An arginine on a surface loop of MreB, the rod shape-determining protein of Halopseudomonas, marked one edge of this site, beside a partly hydrophobic face bordered by glutamates. The binder was a 64-residue minibinder with two helices joined by a long loop. Every structure and binding outcome described here was computed, not measured.

Target sequence: MLKSFFEEKLYVRVGVNQFEIDNLSTGKSTIVTAADPFTTRRLLVGEFSSAESQLRDGIRRAQKPGLFRRSPAVVIHPLDMIEDGLCQVESRLFMELAAGAGAHRFVLWTGSRLSPRQALEKLDQV

Starting binder: SIEEELEELLEFRLRMARRHRRRRRGGNGVRELDKDELPPEDERELEQRLTEFLRRIREARREQ

Computed backbone of the complex, before any changes:
Amino acid sequence: MLKSFFEEKLYVRVGVNQFEIDNLSTGKSTIVTAADPFTTRRLLVGEFSSAESQLRDGIRRAQKPGLFRRSPAVVIHPLDMIEDGLCQVESRLFMELAAGAGAHRFVLWTGSRLSPRQALEKLDQV
Amino acid sequence: SIEEELEELLEFRLRMARRHRRRRRGGNGVRELDKDELPPEDERELEQRLTEFLRRIREARREQ
């Protein structure tokens, strides 16, 4: 049986002290406005522990309720503070954020906002 | 703290980039390279530090 047969697929967009989480399996959207701010002057995700905890909670809310919840596949897409691209530290930080928030598969995207179909295609390539 | 370590790692990366740019601009016949490229030895050192930082993040997570 393939590992991804029952996995949920999520599209996470990261903004200033905010996560927008689209469940690509159900069509549900969840917005996390960070009560404990994580964006700093230099980094979109600077307060890493705060961001990780709040994304983990947001992902749990975005997934289908029930006993069969599995670790999701996640597209993580920073939308802010990326005009000059991401350095290696930033890129690895976003991937670690996705992993720490519960994703078992993940892809970092820095391009234009994806449609749900495009986000699914990104996950099928990993 | 993790956040303090993250700031230190970012400062290290920025110092390497500034140092690399100074060498390129001062060299006769040296073409300007992409600003986000580092020499191989600097890339290896950055990767070592980044790997250790990520290990500490994972360790802190397990202790929660």
């Amino acid at each position: 049986m393939l590992k991804s047969f029952f996995e949920e697929k999520l599209y996470v967009r990261v903004g200033v002290n905010q996560f927008e989480i689209d469940n690509l399996s159900t069509g549900k959207s969840t917005i996390v406005t960070a009560a404990d701010p994580f964006t700093t002057r230099r980094l979109l995700v600077g307060e890493f522990s705060s961001a990780e905890s709040q994304l983990r909670d947001g992902i749990r809310r975005a997934q289908k309720p029930g006993l069969f919840r599995r670790s999701p596949a996640v597209v993580i897409h920073p939308l802010d503070m990326i005009e000059d691209g991401l350095c290696q530290v930033e890129s690895r930080l976003f991937m670690e954020l996705a992993a720490g928030a519960g994703a078992h598969r993940f892809v970092l995207w820095t391009g234009s906002r994806l449609s749900p179909r495009q986000a699914l295609e990104k996950l099928d390539q990993v | 703290s993790i956040e303090e370590e993250l700031e230190e790692l970012l400062e290290f990366r920025l110092r390497m980039a500034r140092r690399h740019r100074r060498r390129r601009r001062g060299g006769n016949g040296v073409r300007e390279l992409d600003k986000d490229e580092l020499p191989p030895e600097d890339e290896r050192e950055l990767e070592q530090r980044l790997t250790e930082f990520l290990r500490r993040i994972r360790e802190a997570r397990r202790e929660q």

At the start, the binder's first helix held that arginine, Arg42, between Glu7 and Glu11, while its leucines lay against the target's Leu43, Val89 and Leu93. The second helix ran along the target's Gln88, Arg92 and Glu96. Each mutant was built on the running best and compared with it.

The first mutant was E3V/E11A/D36E. Binder Glu3 had rested on the target's Glu47 and hydrogen-bonded to the Ser49 backbone, Glu11 had paired with Arg42, and loop residue Asp36 had grazed Gln88. It ranked far worse, with no reliable binding mode. Valine and alanine cannot make those polar contacts, a plausible cause, though no single substitution could be blamed.

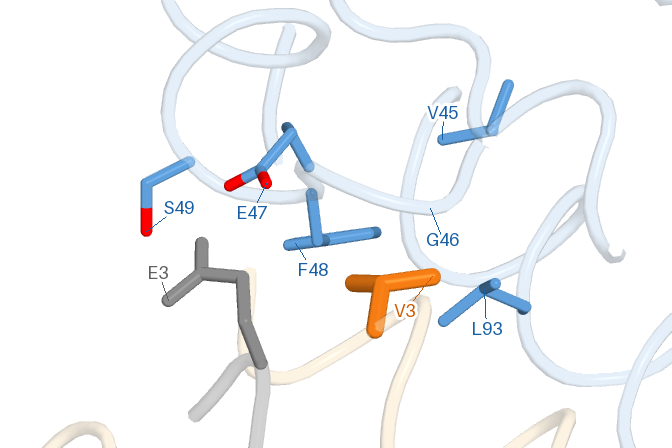
E3V overlaid on the earlier pose near the target's Glu47 and Ser49, with the old side chain gray, the new one orange and target residues blue. Throughout, dashed lines are the polar contacts of just the one model drawn; the text goes by what most predictions agree on, which may be fewer bonds.

L54V shortened a second-helix leucine that lay against the target's Arg92 and Glu96. The substitution was computed to be favorable and became the running best. Valine kept both contacts, while binder Ile2 reached the target's Phe48 and binder Arg61 gained a hydrogen bond to the Glu96 backbone. A smaller side chain may have let the helices settle closer.

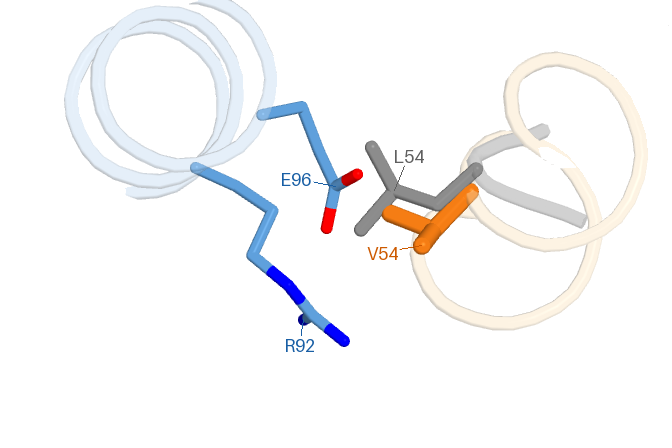
L54V beside the target's Arg92 and Glu96.

I57Y replaced the isoleucine one turn along, which sat against the target's Phe48 and Glu96. Predicted affinity was far lower, and the complex could not be modelled with confidence. The position probably lacked room for a rigid ring tipped with a hydroxyl.

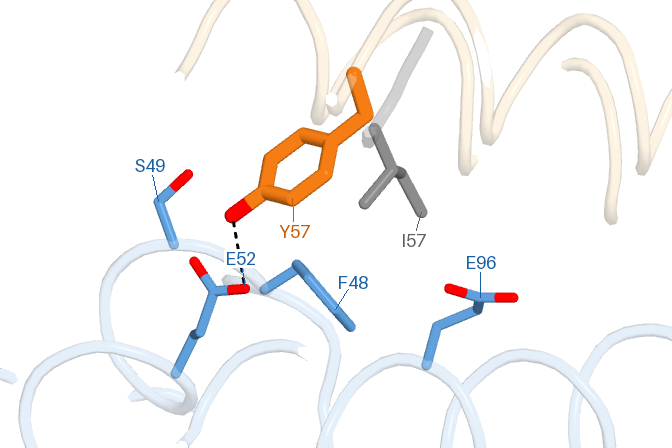
I57Y among the target's Phe48, Glu52 and Glu96.

In I2M/E7K, the binder residues replaced were Ile2, on the target's Phe48, and Glu7, salt-bridged to Arg42. This mutant was far inferior by the score and had no dependable pose. Lysine facing arginine would turn attraction into repulsion, although the methionine may also have contributed.

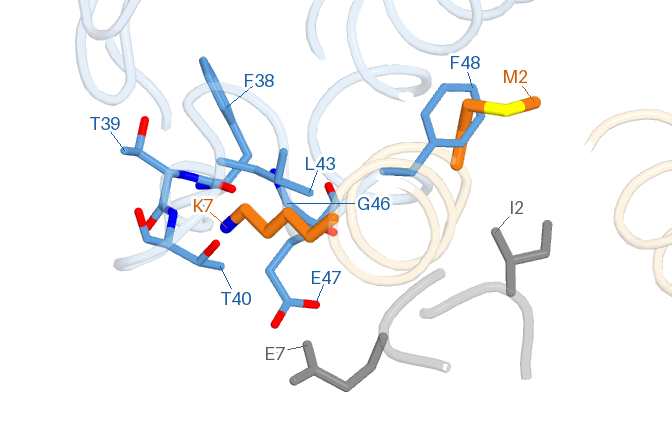
I2M/E7K overlaid on the earlier pose near the target's Leu43 and Phe48.

E3R/L33V/P39S combined two loop substitutions with a charge reversal. Binder Glu3 by now hydrogen-bonded to the target's Ser49 side chain and the Phe48 and Ser49 backbone; Leu33 only brushed Arg42 and Glu90, and Pro39 had no lasting contact. The mutant ranked far worse, its placement uncertain. Arginine cannot accept hydrogen bonds as glutamate does, which may have been part of the cause.

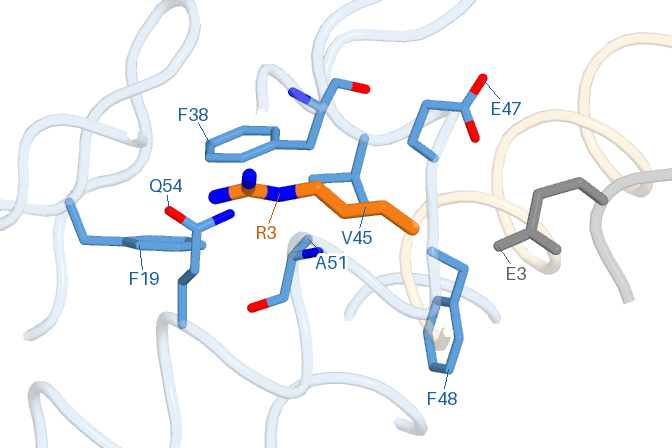
E3R overlaid on the earlier pose near the target's Glu47 and Phe48.

R13Y/E32P/L33V/K35R altered the first helix and the loop. Binder Arg13 had skimmed the target's Cys87, Glu32 had no stable partner, Leu33 was marginal, and Lys35 had covered the target's Asp84 to Cys87 while pairing with Glu90. Predicted affinity was higher, and all four were carried forward. Tyr13 lay across the target's Cys87, Gln88 and Val89 and hydrogen-bonded to Gln88, as did the Val33 backbone. Pro32 took over the stretch from Asp84 to Cys87, and Arg35 let go. A broad ring and a stiffer loop plausibly suited this patch, but the credit could not be divided.

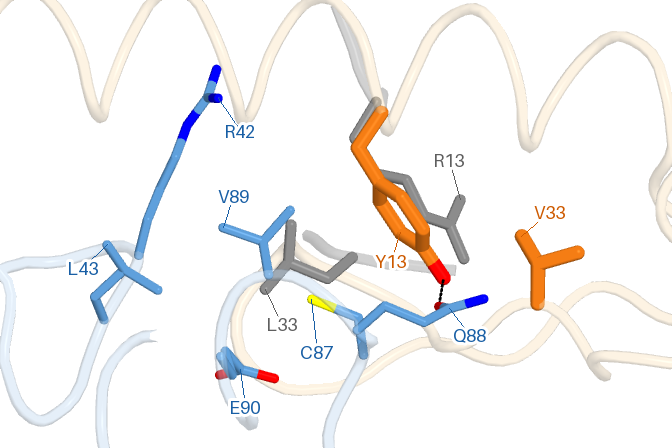
R13Y and L33V near the target's Cys87, Gln88 and Val89.

I57Y/R58H changed binder Ile57, on the target's Phe48 and Glu96, together with Arg58, which formed a salt bridge to Glu96. The pair was computed to be strongly unfavorable, with no trustworthy complex. I57Y had done as much alone, so little was learned about histidine.

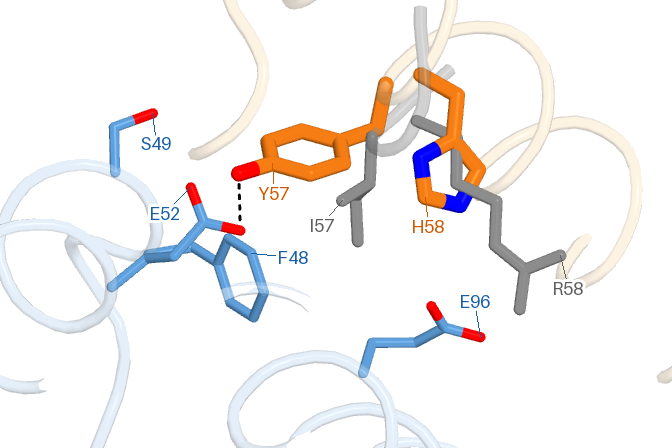
I57Y/R58H near the target's Phe48 and Glu96.

R58E reversed the charge of that same partner of the target's Glu96. It ranked far worse and gave no convincing binding mode. Two carboxylates in place of a salt bridge were the likely reason.

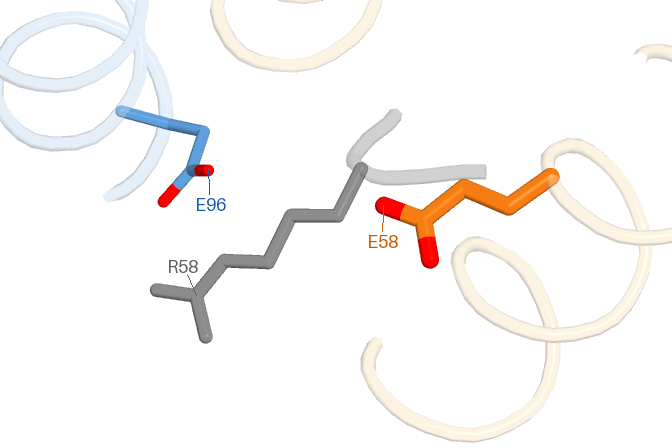
R58E overlaid on the earlier pose beside the target's Glu96.

E3Y/E11T/I57F touched three separate parts of the interface: binder Glu3 at the target's Ser49, Glu11 at Arg42, and Ile57 at Phe48 and Glu96. Predicted affinity was much lower, and the pose was unresolved. Losing two acidic contacts while adding two bulky rings offered several possible explanations.

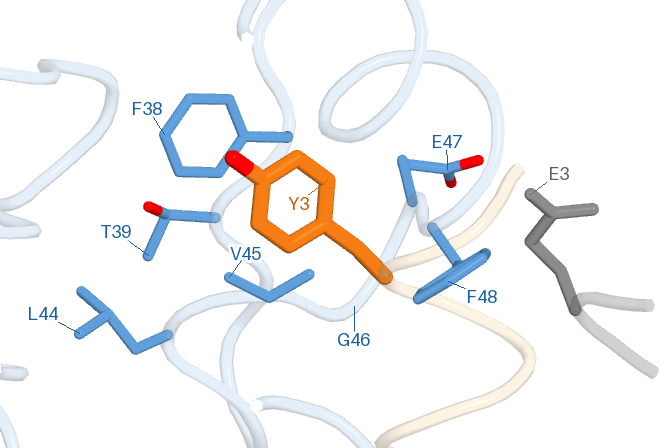
E3Y overlaid on the earlier pose near the target's Gly46, Glu47 and Phe48.

Next came P32T/E47M/L50F/R61I. Binder Pro32 had covered the target's Asp84 to Cys87, the binder's own Glu47 had grazed Arg92, Leu50 had rested on Val89 and Arg92, and Arg61 had paired with Glu52. The mutant was far inferior by the score and could not be placed reliably. A looser loop, crowding at position 50 or the missing salt bridge could each have mattered.

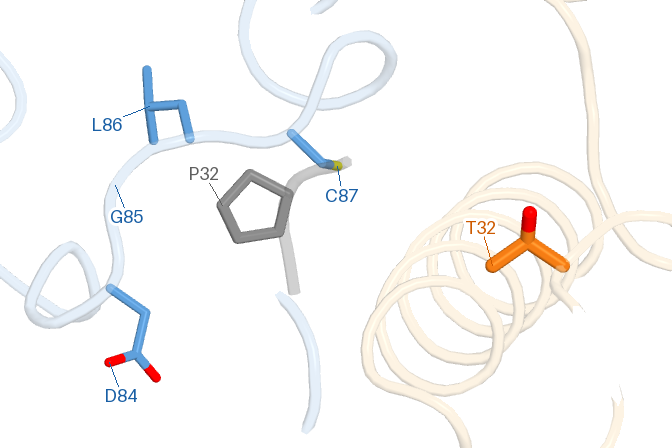
P32T overlaid on the earlier pose along the target's Asp84 to Cys87.

E11D/P39S/E63R shortened an acidic partner of the target's Arg42 and replaced two binder residues with no lasting contact. It ranked better and became the running best. Asp11 kept the salt bridge, and Ser39 and Arg63 stayed off the target. Backbone hydrogen bonds appeared between binder Glu7 and target Arg42, and between binder Arg61 and target Glu96. The shorter acid may have drawn the helix in, though it was not tested alone.

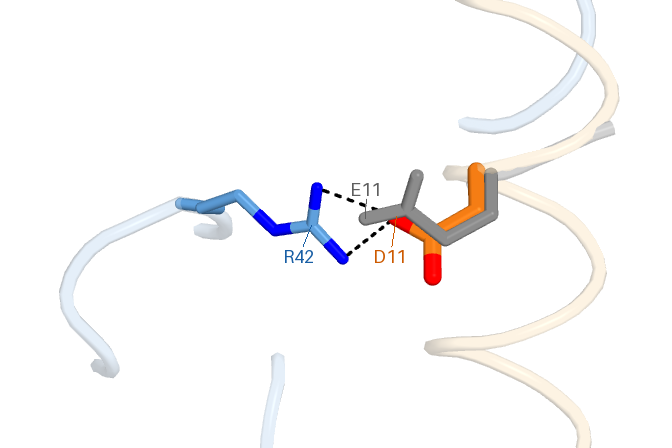
E11D beside the target's Arg42.

Y13N/V54K replaced binder Tyr13, spread over the target's Cys87 to Val89, and Val54, on Arg92 and Glu96. These substitutions were computed to be highly unfavorable. Asn13 made additional hydrogen bonds but no longer packed against Gln88, and Lys54 touched only Glu96. Binder Pro32 also lost part of its footing. Polar bonds apparently did not repay the lost packing, and lysine may have been repelled by Arg92.

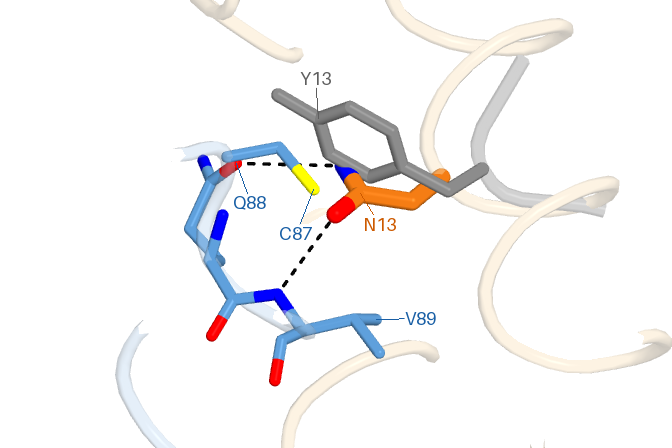
Y13N against the target's Cys87, Gln88 and Val89.

P32Y/F53T enlarged the binder proline on the target's Asp84 to Cys87 and shrank the phenylalanine on Leu93. Predicted affinity fell sharply. Tyr32 only skimmed Asp84, Thr53 left the target, and binder Ile2 and Leu6 lost contacts too. The ring probably fitted the loop poorly, while threonine seemed too short to reach Leu93.

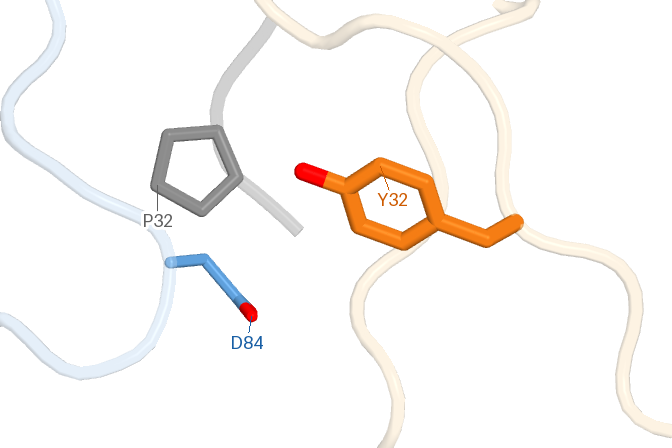
P32Y near the target's Asp84, with the old binder overlaid on the new pose.

In L14E/H20Y, binder Leu14 had only brushed the target's Arg42, and His20 had no stable partner. The mutant was superior by the score and became the running best. Glu14 joined Glu7 and Asp11 in salt bridges to Arg42, although the Glu7 backbone bond was lost; Tyr20 stayed clear of the target. The added charge pair was the likeliest explanation, with an indirect effect of tyrosine not excluded.

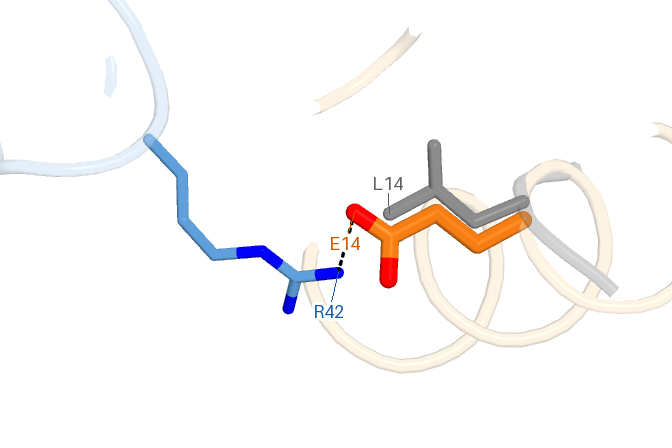
L14E beside the target's Arg42.

L9K/E14Q/P32R/L50V changed binder Leu9 and Leu50, both on the target's Val89, along with Glu14 at Arg42 and Pro32 at Asp84, Leu86 and Cys87. It ranked much worse, and no credible pose emerged. Placing a charge against valine, thinning the packing and neutralizing an acid were all plausible costs.

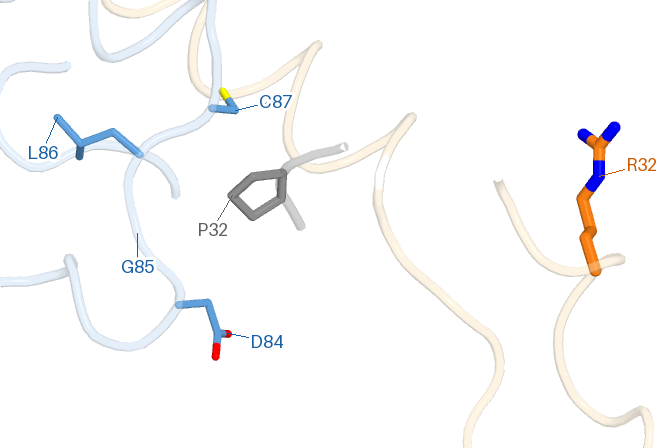
P32R overlaid on the earlier pose along the target's Asp84 to Cys87.

E3R/R22E/Q48R replaced binder Glu3, hydrogen-bonded at the target's Phe48 and Ser49 but close to the like-charged Glu47, and two residues away from the interface. Predicted affinity was lower. Arg3 formed a salt bridge with Glu47 but gave up the hydrogen bonds, while binder Ile2 left the target's Phe48 and Tyr13 left Gln88. Relieving the repulsion seemed not to compensate, though the two distant substitutions clouded the comparison.

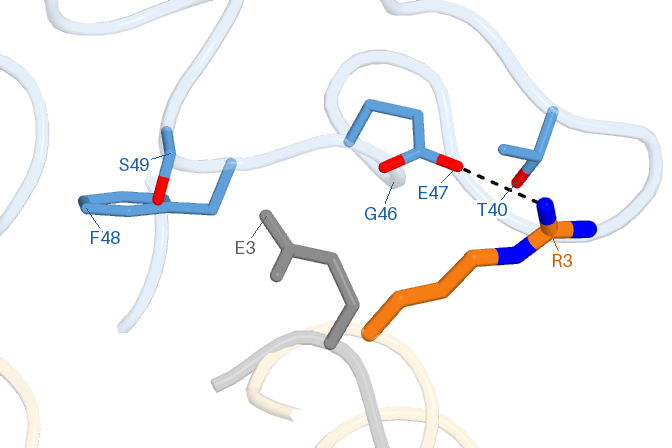
E3R near the target's Glu47, Phe48 and Ser49.

L38I/I57F/R61M altered binder Leu38, which grazed the target's Gln88, Ile57 on Phe48 and Glu96, and Arg61, by then paired with both Glu52 and Glu96. The mutant was far inferior by the score. Ile38 remained marginal, Phe57 kept only Phe48, and Met61 just skimmed Ser49 and Glu52. An uncharged methionine could not sustain the salt bridges, and the ring may have added crowding.

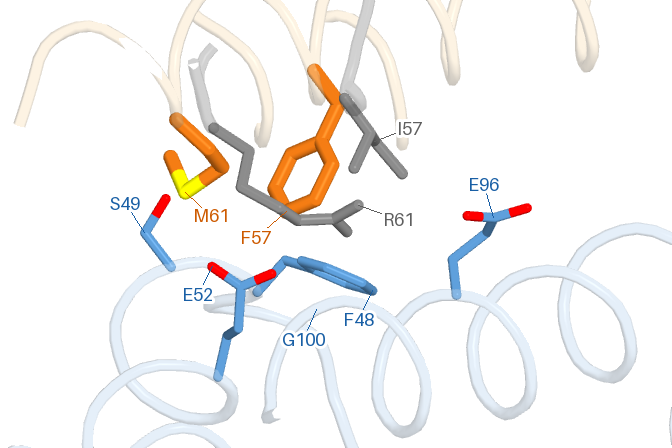
R61M and I57F near the target's Phe48, Glu52 and Glu96.

E7K/P32F/L46R replaced binder Glu7 at the target's Arg42, Pro32 on Asp84, Leu86 and Cys87, and Leu46 on Gln88. It was computed to be very unfavorable. Lys7 and Arg46 hardly reached their former partners, Phe32 lost contact, and binder Tyr13 and Val33 released Gln88. Repulsion at Arg42 and a displaced loop probably both contributed.

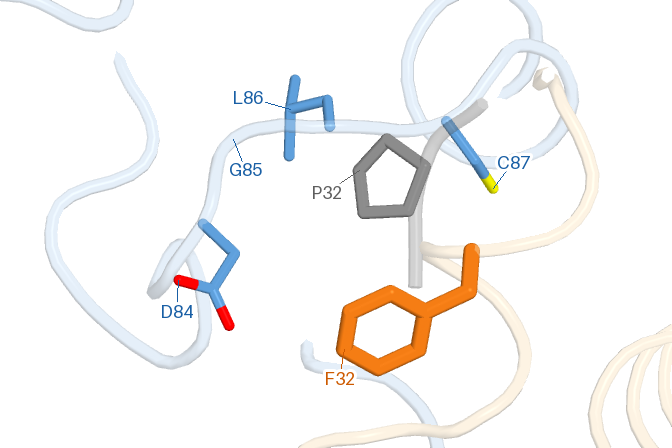
P32F beside the target's Asp84 to Cys87.

The best design overall was the one completed by L14E/H20Y, carrying E11D/R13Y/L14E/H20Y/E32P/L33V/K35R/P39S/L54V/E63R. It ranked far better than the start, and its interface was predicted with confidence.

Final binder: SIEEELEELLDFYERMARRYRRRRRGGNGVRPVDRDELSPEDERELEQRLTEFVRRIREARRRQ

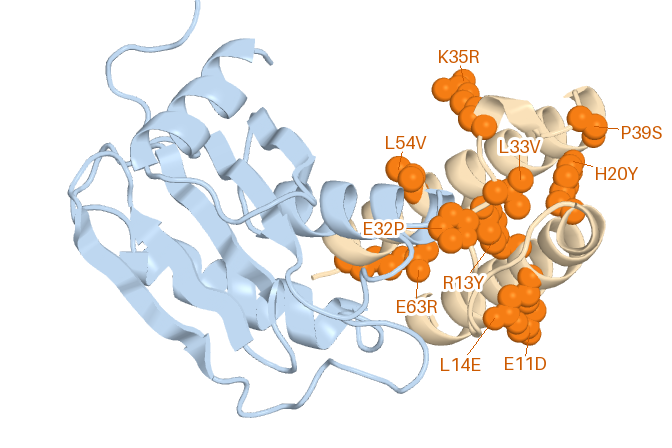
The final complex, with the target pale blue, the binder pale orange and side chains that differ from the start as orange spheres.

The predictions favored a hydrophobic center with matched charges at its edges. Acids at binder positions 7, 11 and 14 surrounded the target's Arg42, and arginines at 58 and 61 met its Glu96, with Arg61 also reaching Glu52. Between them, binder leucines 6, 9, 10 and 50 and Phe53 covered the target's Leu43, Val89 and Leu93, with compact, branched side chains preferred at 54 and 57. Tyrosine at 13 and proline at 32 suited the target's stretch from Asp84 to Val89, and glutamate at 3 supplied hydrogen bonds around Ser49 despite the neighboring acid.

The clearest things to avoid, each tested alone, were tyrosine at binder position 57 and glutamate at 58. Evidence from combined substitutions also argued against lysine facing the target's Arg42, aromatic rings at binder position 32, charges in the hydrophobic center, and giving up Glu3 or Arg61.